User: The target is a response regulator from Gemmataceae.

Target sequence: MARVLLIDDDPQIRTVCRLLLQCAGFTVTEASNGEEGLRVFGDQPAEVVLCDVFMPGQDGLELIRQLHRQFPEVRIIAMSGGAFAGSMDLLPVARRLGAAAILHKPFQVSEVLETIRRVLDTSTASR

Starting minibinder: PSLFERYALQMLEIAKEHMKSLSDGEREERKKKVKEKLKELAKEFNEPNYTDKSADKDIEQLN

Reply: All structures and binding effects described here are computed, not measured.

User: What happens with valine in place of the binder's Glu44 and glutamate in place of Lys57?

Reply: Predicted binding is about the same, so the starting design remains the baseline. On helix 2, valine rests against the target's Gln12 and Thr15 just as glutamate does, suggesting that this contact needs no charge. Position 57, on helix 3, has no lasting contact with the target in either form.

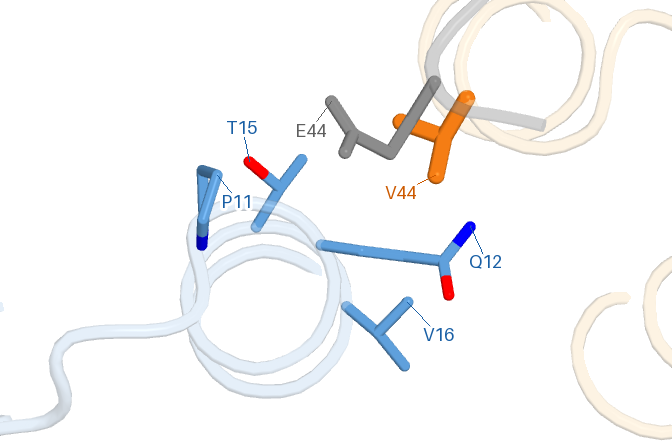
Valine (orange) in place of Glu44 (gray), with the target's Pro11, Gln12, Thr15 and Val16 in blue. Here and below, any dashes link polar atoms that lie close in one sampled model; the description keeps to bonds found in a majority of the models.

User: What about tyrosine in place of Ile14 and tryptophan in place of Glu40?

Reply: This design is predicted to bind far worse. In the baseline, Ile14 on helix 1 nestles among the target's Leu20, Cys23, Ala24, Val109 and Leu113, while Glu40 on helix 2 forms a salt bridge with the target's Arg18. The variant cannot be placed reliably on the target. Crowding and a lost charge pair are both plausible causes.

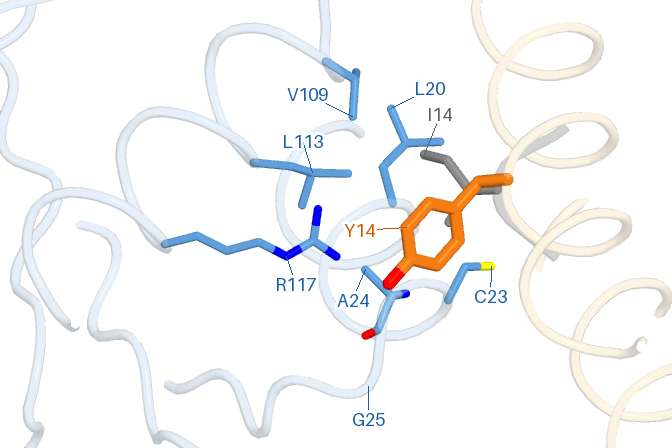
Tyrosine in place of Ile14, overlaid on the baseline pose near the target's Leu20, Cys23, Ala24, Val109 and Leu113.

User: And tryptophan in place of Met11?

Reply: It is expected to hurt badly. Met11, on helix 1, lies against the target's Leu19, Leu20 and Cys23, and with tryptophan no dependable binding arrangement emerges. A slim, flexible chain probably fits where a broad, rigid ring cannot.

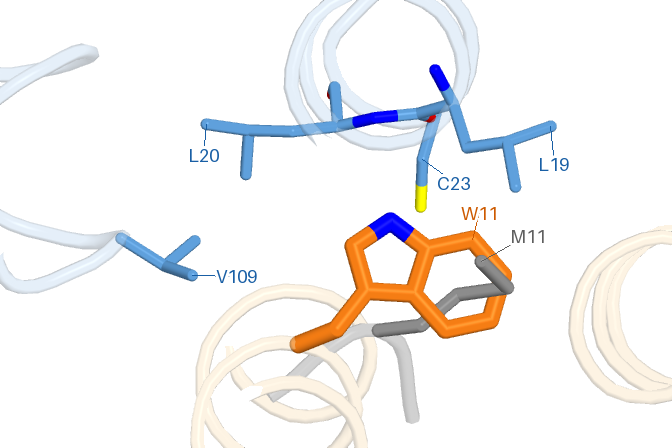
Tryptophan in place of Met11, with the target's Leu19, Leu20, Cys23 and Val109.

User: How does asparagine in place of both Tyr7 and His18 fare?

Reply: The pair is predicted to strengthen binding and becomes the baseline. Both sit on helix 1. Asn18 keeps histidine's contact with the target's Ala24 and adds a hydrogen bond to the backbone of its Cys23. Asn7 only grazes the target's Val16, Leu20 and Val109, whereas tyrosine leans on Val16. The new bond may explain the gain, but the replacements are not separated.

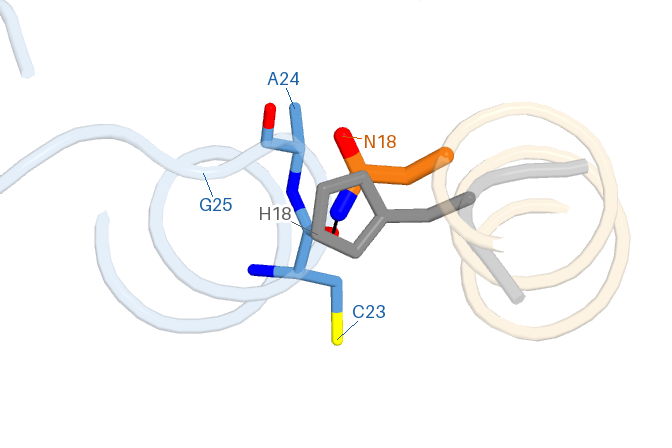
Asparagine in place of His18, with the target's Cys23, Ala24 and Gly25.

User: What does tyrosine in place of Asn18 do?

Reply: It is predicted to weaken binding, so the baseline stands. The ring covers the target's Ala24 and Gly25 but gives up the hydrogen bond to its Cys23 backbone. The added packing apparently does not repay that loss.

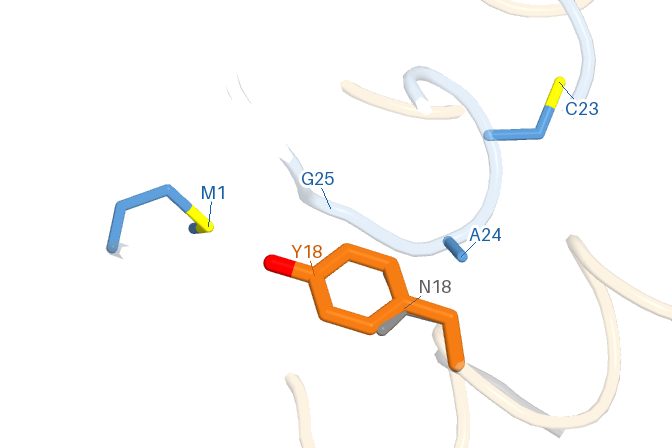
Tyrosine in place of Asn18, with the target's Met1, Cys23, Ala24 and Gly25.

User: And leucine in place of Asn18, with serine in place of Lys37?

Reply: Together they are expected to hurt. Leucine still touches the target's Ala24 but loses the bond to its Cys23 backbone, which the binder's Arg30 takes up. On helix 2, Lys37 stretches along the target's Leu19, Gln22 and Cys23, whereas short serine hardly reaches Leu19. That lost packing may contribute to the decline.

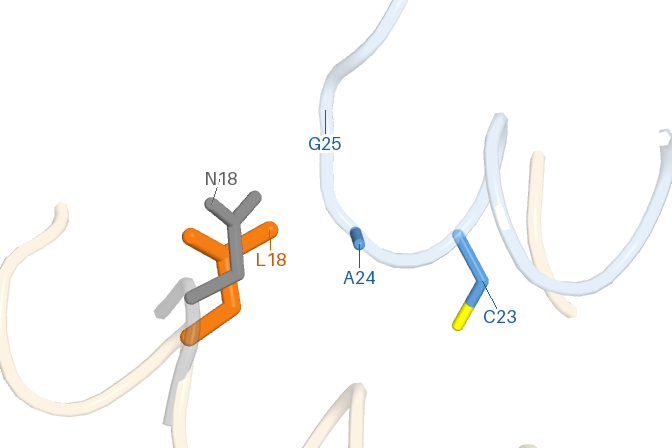
Leucine in place of Asn18, with the target's Cys23, Ala24 and Gly25.

User: What about glutamate in place of Pro48?

Reply: Binding is predicted to be essentially unchanged, and proline stays. Neither residue at this loop position engages the target steadily, which probably explains the indifference.

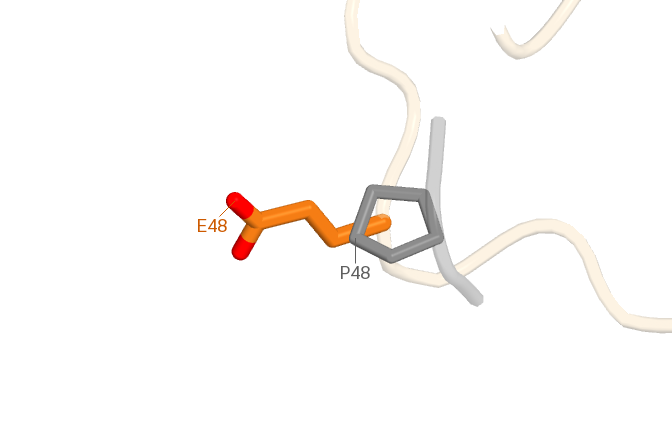
Glutamate in place of Pro48, with no target residue near enough to draw.

User: What happens with glutamine in place of both Arg30 and Glu40?

Reply: The design is expected to bind about as well as the baseline and is not carried forward. Position 30, on helix 2, has no stable target contact before or after. Gln40 still lies on the target's Leu19 but loses the salt bridge to its Arg18, suggesting that the bridge is dispensable here.

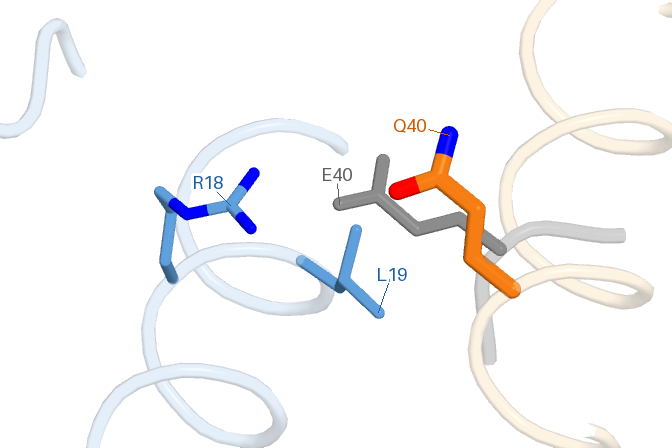
Glutamine in place of Glu40, with the target's Arg18 and Leu19.

User: How about tyrosine in place of Asn18 and glutamine in place of Arg30?

Reply: This design is predicted to bind better and becomes the baseline. Tyr18 again trades the bond to the target's Cys23 backbone for packing across its Ala24 and Gly25, but now Gln30 supplies that bond. Tyrosine alone is expected to hurt, and Gln30 makes no steady contact in the earlier design with Asn18. The two therefore seem to cooperate, one covering the surface and the other satisfying the backbone.

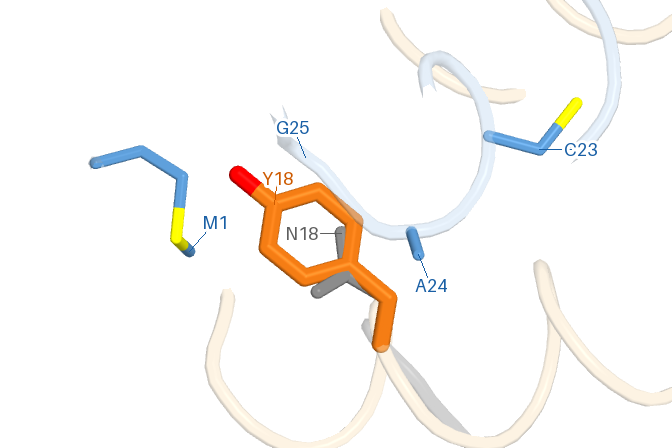
Tyrosine in place of Asn18, near the target's Met1, Cys23, Ala24 and Gly25.

User: And histidine in place of Gln10, with serine in place of Glu40?

Reply: These are predicted to weaken binding greatly. In this baseline, Gln10 on helix 1 brushes the target's Leu20, Gln108, Val109 and Ser110, while histidine skims only Gln108. Ser40 keeps contact with the target's Leu19 but loses the salt bridge, and the binder's Phe45 parts from the target's Gln12. Several small losses may add up, with neither replacement clearly responsible.

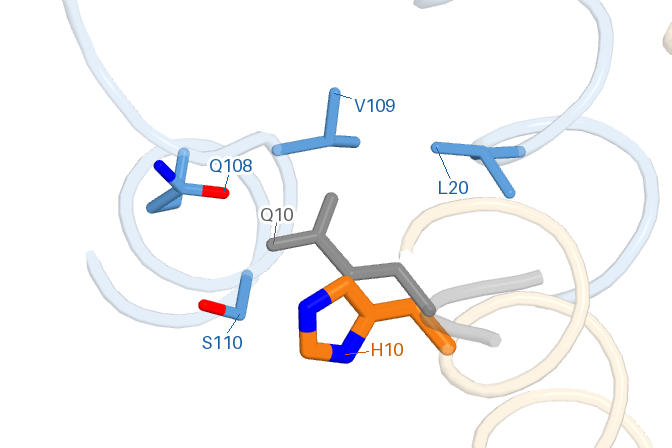
Histidine in place of Gln10, with the target's Leu20, Gln108, Val109 and Ser110.

User: What does valine in place of Ala15 do?

Reply: It is expected to hurt a great deal. Ala15, on helix 1, just reaches the target's Cys23. Valine presses against it, but the binder's Gln30 loses its bond to that residue's backbone, and Tyr18 leaves the target's Gly25. The branched side chain seems to wedge its neighbours away from the target.

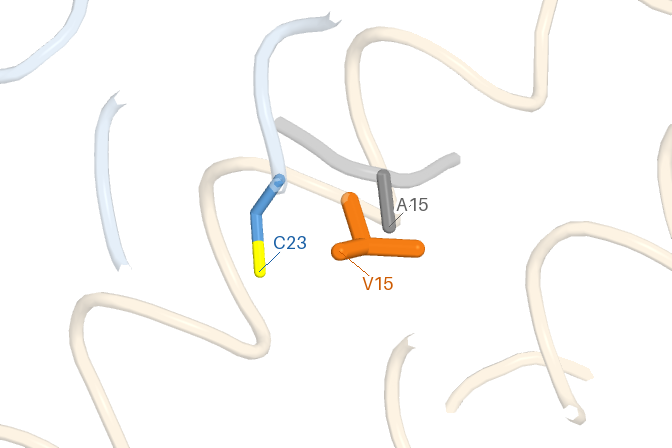
Valine in place of Ala15, beside the target's Cys23.

User: What about histidine in place of Ile14 and arginine in place of Glu40?

Reply: The design is predicted to bind much worse. No trustworthy complex emerges, so the reasons are inferences. Histidine brings a polar ring to the hydrophobic patch that Ile14 fills, and arginine faces the target's Arg18 with a like charge where glutamate offers an opposite one.

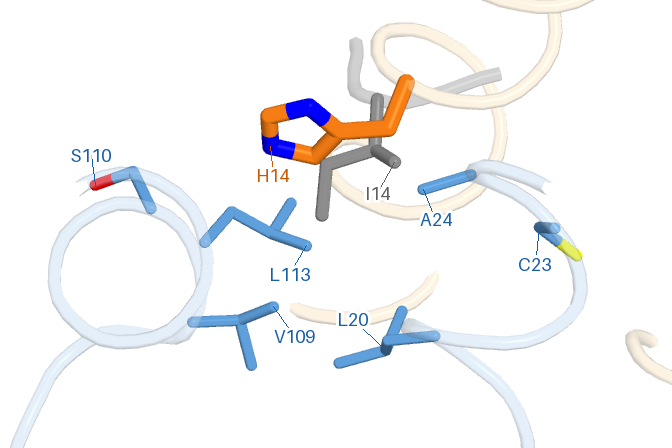
Histidine in place of Ile14, with the target's Leu20, Cys23, Ala24, Val109 and Leu113.

User: And tryptophan in place of Ala15, with phenylalanine in place of Leu41?

Reply: The pair is predicted to weaken binding sharply, and the binder's position becomes uncertain. Tryptophan probably lacks room beside the target's Cys23, in keeping with the valine result. Phenylalanine may also disturb helix 2, where Leu41 meets the target's Leu19, but its own effect is unknown.

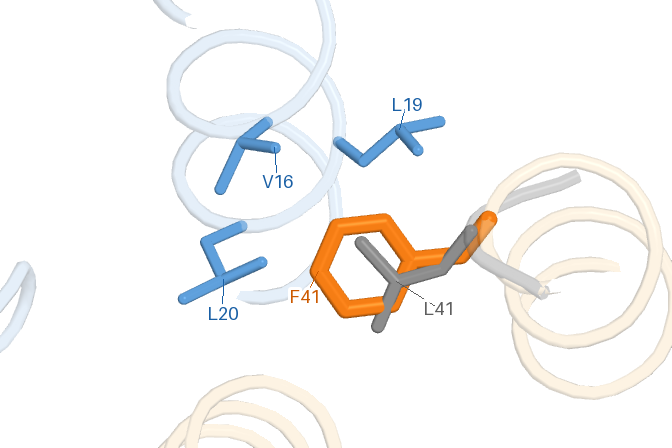
Phenylalanine in place of Leu41, overlaid on the baseline pose near the target's Val16, Leu19 and Leu20.

User: How does glutamate in place of Gln10 fare?

Reply: It is expected to help and joins the baseline. Where glutamine makes only glancing contact, glutamate settles against the target's Leu20, Val109 and Ser110, with hydrogen bonds to the backbone of the latter two and to the serine side chain. Those two residues begin a target helix, where exposed backbone NH groups likely welcome a negative charge.

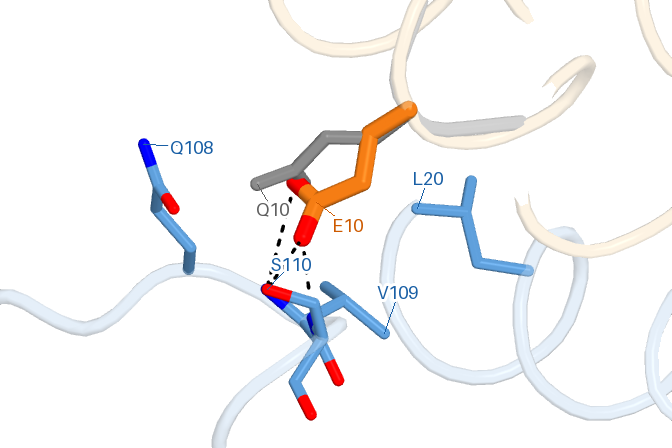
Glutamate in place of Gln10, with the target's Leu20, Gln108, Val109 and Ser110.

User: What happens with arginine in place of Met11 and phenylalanine in place of Tyr18?

Reply: This design is predicted to bind far worse, with no reliable placement on the target. Arginine would put a charge where methionine meets the target's nonpolar Leu19, Leu20 and Cys23. That seems costlier than removing the hydroxyl from the ring over its Ala24 and Gly25, though the two effects cannot be separated.

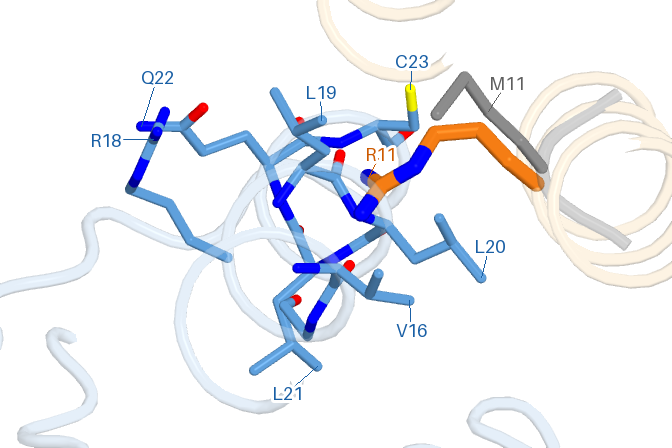
Arginine in place of Met11, overlaid on the baseline pose along the target's Val16 to Cys23.

User: And lysine in place of Glu10, with glutamine in place of Lys37?

Reply: Together they are expected to hurt. Lys10 touches the target's Val109 but loses glutamate's hydrogen bonds, and a positive charge should suit a helix start poorly. Gln37 stays on the target's Leu19 and bonds to its Gln22 but leaves its Cys23. Added packing between the binder's Ile14 and the target's Val109 apparently does not compensate.

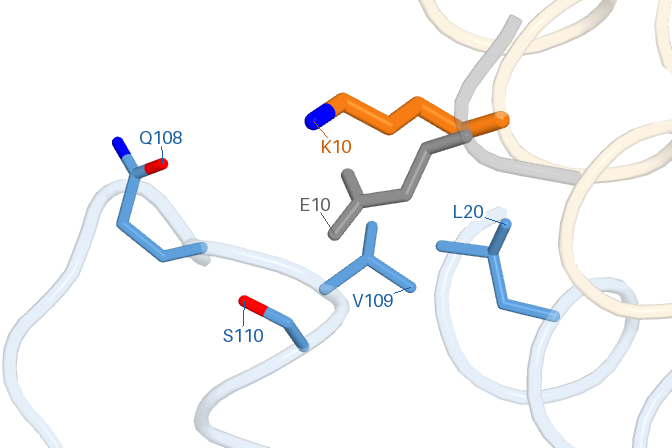
Lysine in place of Glu10, with the target's Leu20, Gln108, Val109 and Ser110.

User: What about serine in place of both Asn7 and Ala15?

Reply: The pair is predicted to weaken binding severely. Local contacts do not explain it: position 7 still grazes the target's Val16 and Leu20, and position 15 its Cys23. Elsewhere, Glu10 loses its packing on the target's Leu20 and its bond to the Ser110 side chain, and the binder's Val34 leaves the target's Cys23. The binder may sit slightly differently.

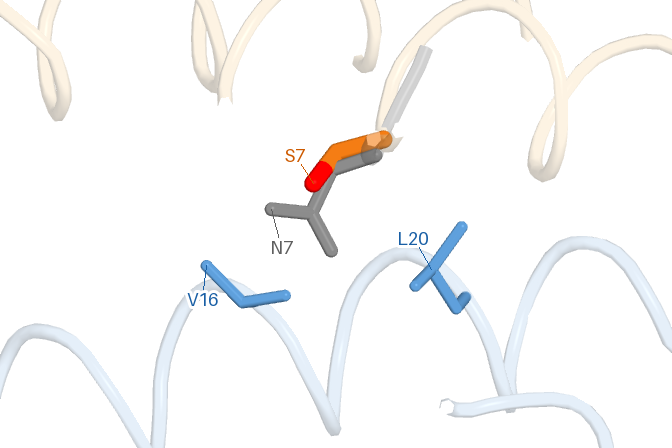
Serine in place of Asn7, with the target's Val16 and Leu20.

User: Which design is best overall?

Reply: It is the current baseline: PSLFERNALEMLEIAKEYMKSLSDGEREEQKKKVKEKLKELAKEFNEPNYTDKSADKDIEQLN

It carries asparagine in place of Tyr7, glutamate in place of Gln10, tyrosine in place of His18 and glutamine in place of Arg30. It is predicted to bind far better than the start, with a confidently modelled interface.

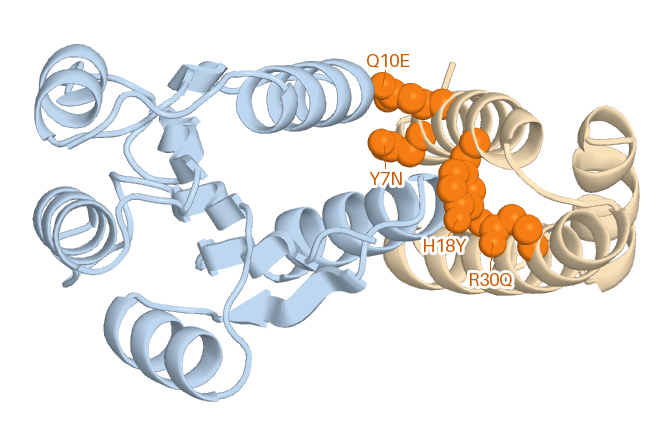
The whole final complex, with the target pale blue, the binder pale orange and side chains that differ from the start as orange spheres.

User: What does this target want from a binder?

Reply: The predictions favor a nonpolar, nonaromatic centre, with the binder's Met11 and Ile14 covering the target's Leu19, Leu20, Cys23, Ala24 and Leu113, and a small alanine at position 15. Helix 2 adds packing: Val34, Lys37 and Leu41 lie along the target's Leu19 to Cys23 stretch, and Phe45 meets its Gln12 and Val16.

At the edges, they favor hydrogen bonds to the target's backbone: Glu10 at its Val109 and Ser110, and Gln30 at its Cys23 when Tyr18 covers the neighbouring Ala24 and Gly25. The binder appears to tolerate glutamine at 40, valine at 44 and glutamate at 48 or 57.

The clearest things to avoid are a large ring at binder position 11, extra bulk at 15, and Tyr18 without its partner Gln30. With less certainty, since they come in pairs, the designs also argue against positive charge at 10 or 11, polar rings at 14 and a shorter side chain at 37.